Designing a minibinder against RuvC

The target is the bacterial crossover junction endodeoxyribonuclease RuvC.

Target sequence: MMRVLGIDPGSETTGWGVVEGDGRRYHLIEYGTVKAPARERFSARLLKISDGLEEIIARLQPDACSIEEAFYATNVKVALKLGQVRGVALLVAERAGVEIFEYSPRLVKQTVVGYGNAEKHQVQEMVRVLLNLREVPQPHDAADALALAICYFHHAGISQKVLAAEARVKPSPSVTATRRRIPR

Starting binder, the first template: MSEVERMLRLVEEGKIEVSPGTEALIRRLAEYERAARSKGLTPEERREYRRLMEIYEANKKEGLFVLREAQ

Co-folded model of the target and the binder:
């Protein structure tokens, strides 16, 4: 059984979700958010996010972490803040010995919904369907984090073949996750 | 048989490959169609069927029902 923590970085609200399974069969364990109020200094918000993720990892003991790839954004200040939050999440996971996988927004949409230009609400509805839930997880930041965890179970086979070929060197999870080609 | 049921048969026979989301969608829709013919659907089930059919139609419109194998 593999336990996977998905993380949807956000400076005020960071979504997280934990899914457990073997191969293509998986089920929900727990989900939630780490909140860091916008009125606080940004450095204090980073500390709250770090502490929150550390607690989640210590309590739920994931084997792997899935996080959204950094992508190009038009608002530079927003992109920088999200990059800093993402960096904190990566550091916390790395320090805990959790293997890290990254998935692009397009790959998440293609995997979970069926096409790369899907709308966010469609991703969230399909997370509910795939996990066999009655309601879409709330808040939607948590549903987005669960989508990232689901991606692990559908792409880890390719990653495992690549990691086996690199057995003498620490695997780079970002290589396999970012190289998935979407037809058309 | 319905279009959804035909697609499910093709997936199960291995004649097409679809994304995990598309496969789950087809399976859930086919289950609802069978229930509609036998015991009928509750109002909640009909609402879910309509929501999922909208996503199915978007998949079809995008032309990505059948994923080509990565090399």
């Amino acid at each position: 059984m593999m336990r996977v923590l998905g993380i949807d970085p956000g400076s005020e609200t960071t979504g997280w979700g934990v899914v457990e399974g073997d191969g293509r069969r998986y089920h929900l364990i727990e989900y939630g958010t780490v909140k860091a109020p916008a009125r606080e200094r940004f450095s204090a918000r980073l500390l709250k996010i770090s502490d929150g993720l550390e607690e989640i990892i210590a309590r739920l003991q994931p084997d792997a972490c899935s996080i959204e790839e950094a992508f190009y954004a038009t608002n530079v200040k927003v992109a920088l803040k999200l990059g800093q939050v993402r960096g904190v999440a990566l550091l916390v996971a790395e320090r805990a010995g959790v293997e890290i996988f990254e998935y692009s927004p397009r790959l998440v949409k293609q995997t979970v919904v069926g096409y790369g230009n899907a709308e966010k609400h469609q991703v969230q509805e399909m997370v509910r369907v795939l996990l066999n839930l009655r309601e879409v997880p709330q808040p939607h930041d948590a549903a987005d984090a669960l989508a990232l965890a689901i991606c692990y179970f559908h792409h880890a086979g390719i990653s495992q073949k690549v990691l086996a070929a690199e057995a003498r060197v620490k695997p780079s999870p970002s290589v396999t996750a970012t190289r998935r080609r979407i037809p058309r | 048989m319905s279009e959804v049921e035909r697609m499910l048969r093709l997936v199960e026979e291995g004649k097409i490959e679809v994304s995990p989301g598309t496969e789950a969608l087809i399976r859930r829709l086919a289950e609802y169609e069978r229930a509609a013919r036998s015991k009928g659907l509750t109002p909640e089930e009909r609402r879910e069927y309509r929501r999922l059919m909208e996503i199915y139609e978007a998949n079809k419109k995008e032309g990505l029902f059948v994923l080509r194998e990565a090399q």

All structures and binding outcomes here are computed, and none has been tested by experiment.

The first variant combines A24V, L52Y, N59S and L64H, and predicted binding is unchanged. Binder Tyr52 trades packing on target Val129 for hydrogen bonds to Glu125 and Arg128, while His64 moves from target Tyr115 to Gln110. Binder Ser59 lacks asparagine's hydrogen bond to the target's Val113 backbone. Gains and losses may cancel, and the template stays.

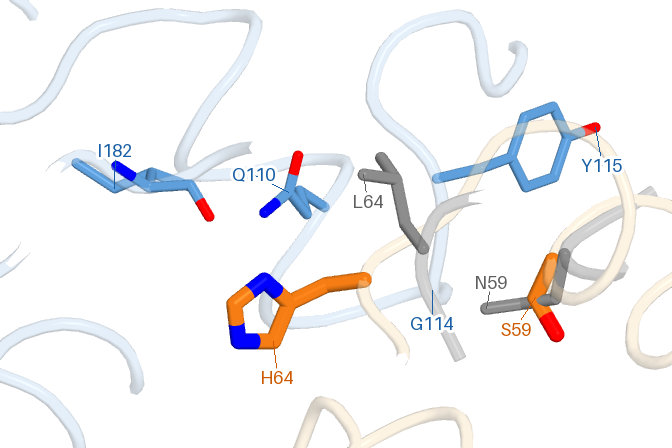
L64H and N59S near target Gln110, Gly114 and Tyr115, with old side chains gray, new ones orange and target residues blue. The close-ups each come from a single predicted structure, whose polar contacts are dashed; only those that persist from model to model count as bonds in the text.

With L25S, E48P, E62L and L64I, the modelled interaction gets weaker. Proline at binder position 48 cannot keep glutamate's salt bridge to target Arg128, and it may strain the third helix. Binder Ile64 also loses the packing that leucine makes on target Tyr115.

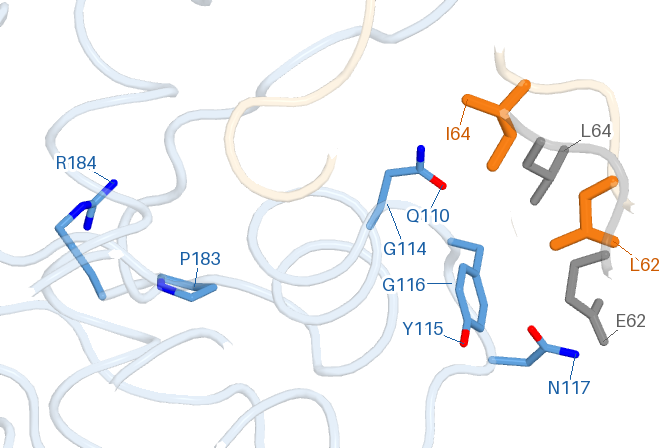
L64I and E62L near target Gln110, Gly114 and Tyr115.

A variant carrying P20Q, R28W, L52D and E62Q is predicted to bind much more weakly. Binder Pro20, in the second helix, rests on target Thr111 and His154; glutamine keeps only His154. The binder shifts, and its Ser19 and Gly21 lose hydrogen bonds to the target backbone. A new salt bridge from binder Asp52 to target Arg128 apparently cannot compensate.

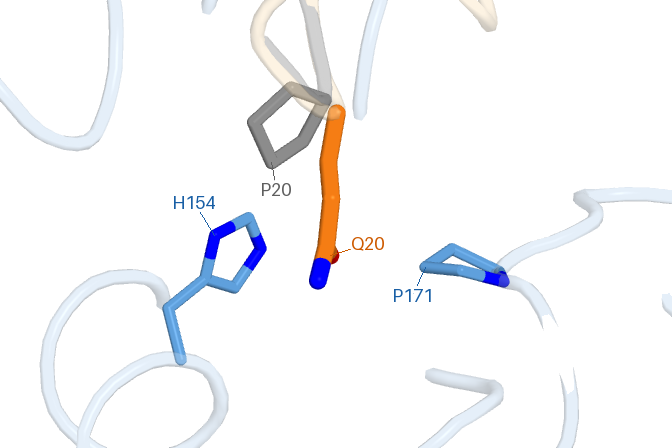
P20Q beside target His154 and Pro171.

Together, P20T, G21L, R51Y and L64F are predicted to diminish binding sharply. Binder Gly21 normally makes a backbone-to-backbone hydrogen bond with target Thr111. Leucine packs on target Val112 and Val113 instead, perhaps because a side chain prevents so close an approach. The binder gains bonds to target Arg24 but gives up packing on Met126 and Leu130.

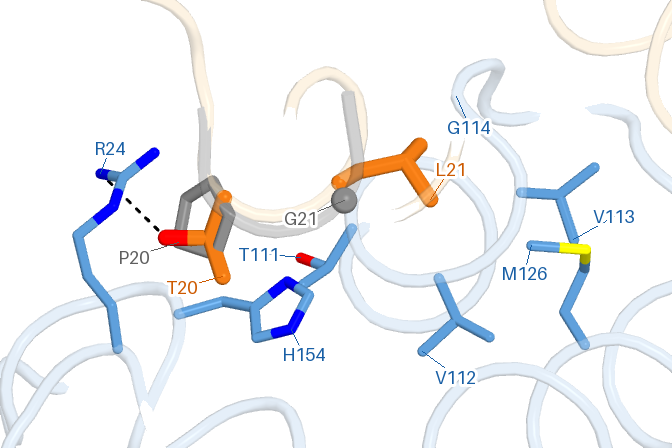
G21L and P20T among target Arg24, Thr111, Val112, Val113 and His154.

When K61R, E62Q and R68L are introduced, predicted binding is reduced. Binder positions 61 and 68 make no lasting contact before or after, and Gln62 lies against target Tyr115 as glutamate does. Binder Ala24 leaves target Leu130, but the contacts offer no clear explanation.

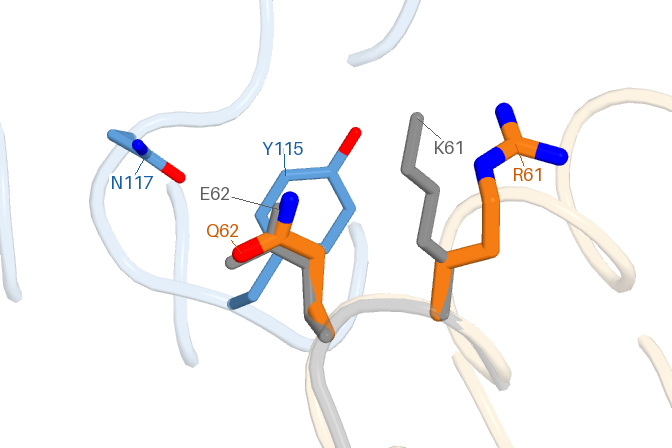
E62Q and K61R near target Tyr115 and Asn117.

The changes P20E, E62Y and L64V make the modelled interaction much weaker. Binder Glu20 forms a salt bridge with target Arg24 but loses Thr111, suggesting that a charge pair is a poor substitute for proline's compact ring. In the binder's tail, Val64 no longer packs on target Tyr115.

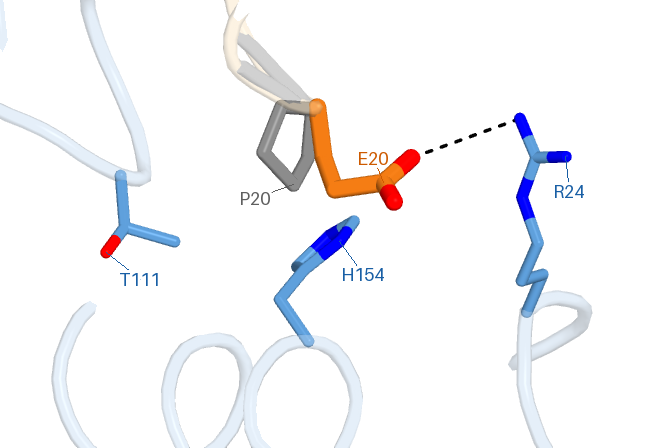
P20E with target Arg24, Thr111 and His154.

The combination T22A, R51F, A58T and R68L is predicted to boost binding. Binder Arg51, on the third helix, pairs with target Glu125 but also sits near the positive Arg128. Phenylalanine removes that repulsion and lays its ring against target His121, Gln122 and Glu125. Binder Ile55 settles onto target Val113, Tyr115 and Gln122, while Thr58 keeps alanine's contact with Tyr115. Better packing is a plausible cause, though no change is tested alone. This variant becomes the template.

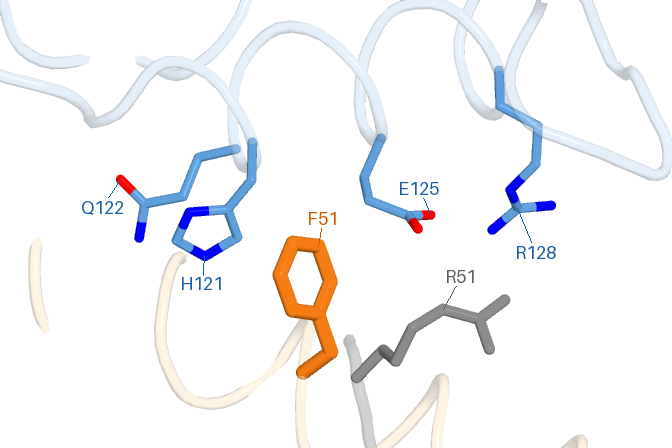
R51F beside target His121, Gln122, Glu125 and Arg128.

On this template, G21L, F51H, L68I and E69H give a variant predicted to bind more weakly. Binder Leu21 again forfeits the backbone bond to target Thr111, and neighboring Pro20 is displaced from Thr111 and His154. Binder His51 hydrogen-bonds to target Glu125 but lacks phenylalanine's packing on His121 and Gln122.

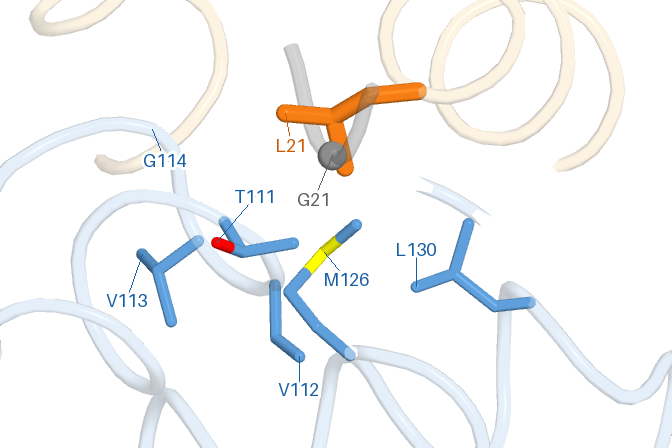
G21L among target Thr111, Val112, Met126 and Leu130.

Predicted binding is greatly reduced by G21F, T58M and L64G. Binder Phe21 touches target Val112, Val113, Gly114 and Met126, yet the Thr111 backbone bond disappears, as it does with leucine. Added bulk here seems to push the second helix out of place. Binder Gly64, with no side chain, also loses target Tyr115.

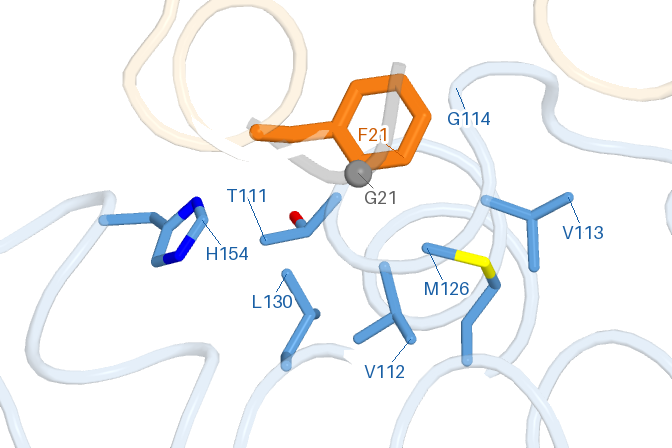
G21F among target Thr111, Val112, Val113, Gly114 and Met126.

With A22K, L52P, L64A and L68M, the modelled interaction is far weaker. The binder adopts a different pose, with its Lys22 forming a salt bridge to target Glu166 and its Ala64 resting on that residue instead of Tyr115. Proline at binder position 52 may distort the third helix, although the cause of the move is uncertain.

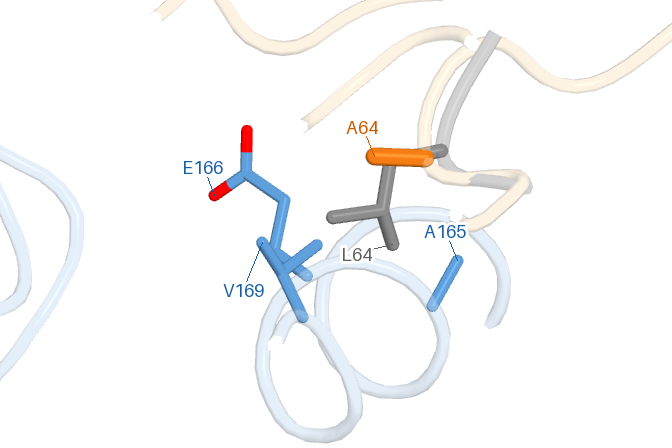
L64A near target Ala165, Glu166 and Val169.

Next come E13A, L25A and R47K, and predicted binding is improved. Binder positions 13 and 47 stay clear of the target, and Ala25 gives up leucine's contact with target Met126. Binder Phe51 now packs on Met126 instead of His121, and Arg28 bonds to the target's Val129 backbone. The smaller side chain may let the helices reseat, but serine here belongs to an earlier variant with weaker predicted binding, so small size is no guarantee. These changes are carried forward as the new template.

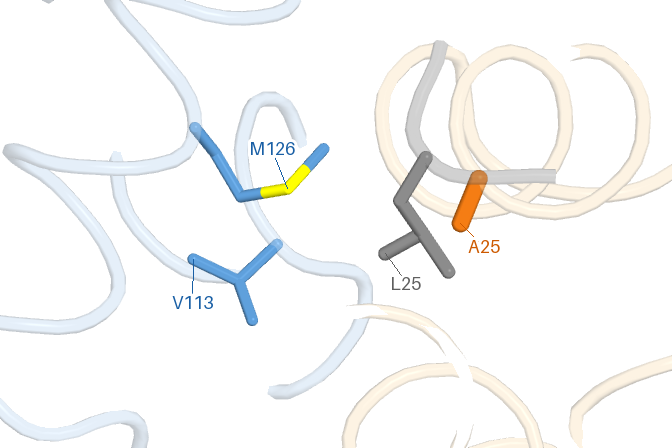
L25A near target Val113 and Met126.

Adding Y32L, L64N and A70P leaves predicted binding unchanged. Binder Asn64 replaces packing on target Tyr115 with a hydrogen bond to the Gly114 backbone, possibly an even exchange. Binder positions 32 and 70 make no stable contact in either form. The template is kept.

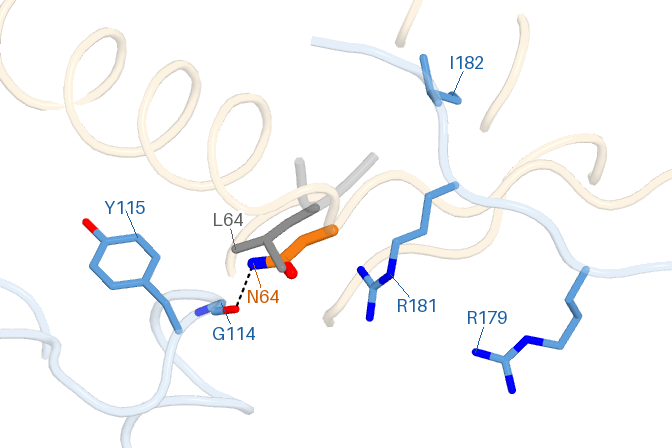
L64N near target Gly114 and Tyr115.

The variant with E17I, F51Y, E62P and L68Q is predicted to bind more weakly. Binder Tyr51 gains hydrogen bonds to target His121 but leaves Met126, and Ile55 loses target Gln122. The hydroxyl may draw the ring out of position. However, binder Pro62, which does not contact the target, could also disturb the third helix.

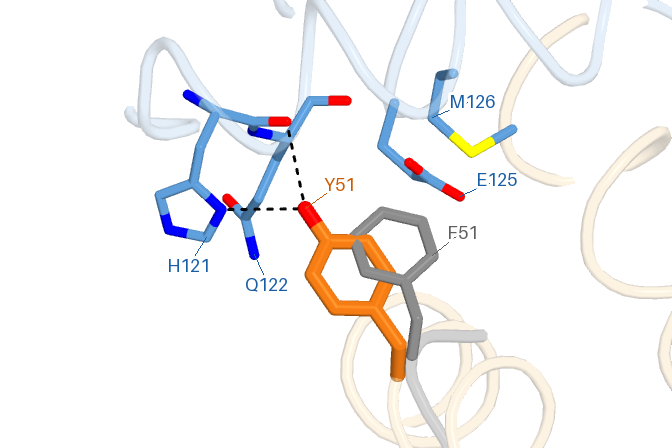
F51Y with target His121, Gln122, Glu125 and Met126.

Introducing I16F, P20H and F65M is predicted to diminish binding greatly. Binder His20 hydrogen-bonds to target Tyr26 and His154 but, like the other replacements for proline, loses Thr111. In the template's tail, Phe65 packs on target Ile182 and shares a backbone hydrogen bond with it; methionine keeps neither interaction. Both losses probably contribute.

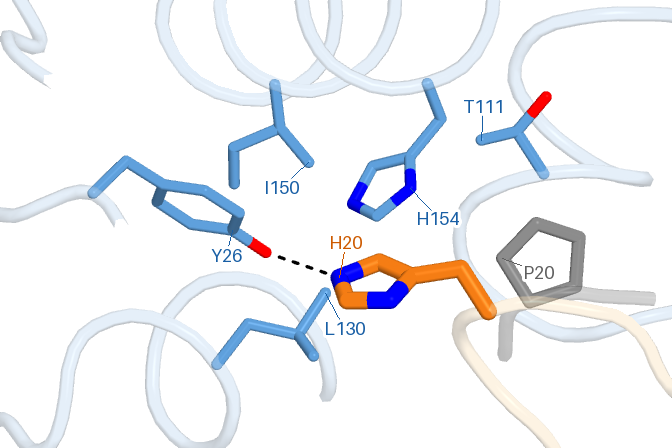
P20H among target Tyr26, Thr111, Leu130 and His154.

After E23L, L67I and E69D, the modelled interaction is about as strong as before. Binder Leu23 cannot keep glutamate's salt bridge to target Arg24, which suggests that this bridge contributes little. Binder positions 67 and 69 hardly engage the target, and the template stays.

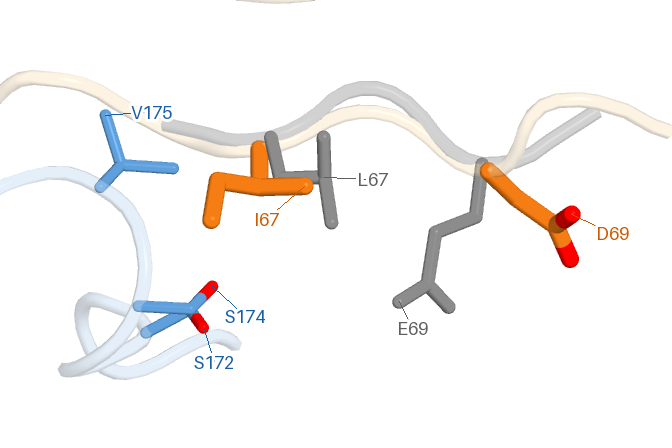
L67I and E69D near target Ser172, Ser174 and Val175.

With E17N, S19T and F65Q, predicted binding is reduced. Binder Thr19 gains a hydrogen bond to the target's Gln110 backbone, but Gln65 loses Ile182 and Leu64 slips off Tyr115. As with methionine, the result suggests that the phenyl ring at position 65 helps anchor the tail.

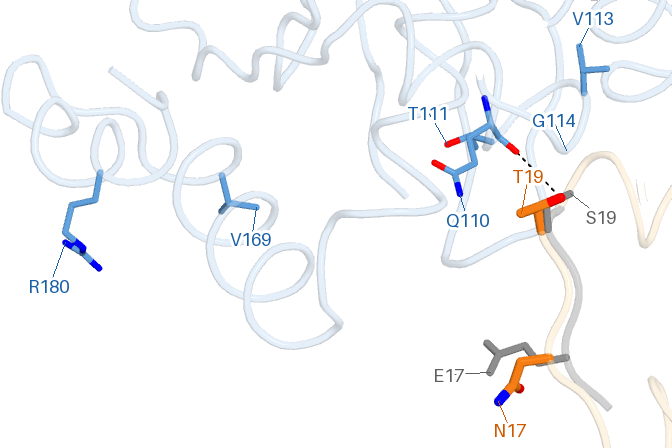
S19T and E17N near target Gln110, Thr111 and Gly114.

The best design overall carries T22A, R51F, A58T and R68L together with E13A, L25A and R47K. It is predicted to bind more tightly than the starting binder, and its interface is modelled with confidence.

Final sequence: MSEVERMLRLVEAGKIEVSPGAEAAIRRLAEYERAARSKGLTPEERKEYRFLMEIYETNKKEGLFVLLEAQ

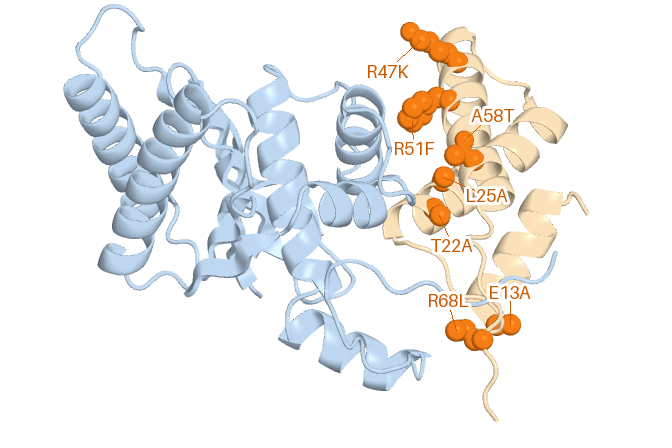
The final complex, with the target pale blue, the binder pale orange and side chains that differ from the start shown as orange spheres.

For this target, the predictions favor a close fit at the start of the binder's second helix, with Pro20 against target Thr111 and His154, and Gly21 bonded to the Thr111 backbone. On the third helix they favor nonpolar packing, with Phe51 on target Gln122, Glu125 and Met126, and Ile55 on Val113 and Gln122. In the tail, they favor Phe65 on target Ile182, and either leucine at 64 for packing on Tyr115 or asparagine for bonding to Gly114. The binder also retains polar links from Arg28 to target Val129 and Asn132, from Glu48 to Arg128, and from Asn59 to Val113.

Because changes are always made in groups, individual preferences remain inferences. The predictions argue against replacing binder Pro20 or Phe65, adding bulk at position 21, putting a more polar ring at 51, or placing proline in the third helix. An extra hydrogen bond or salt bridge seldom appears to repay the loss of close packing.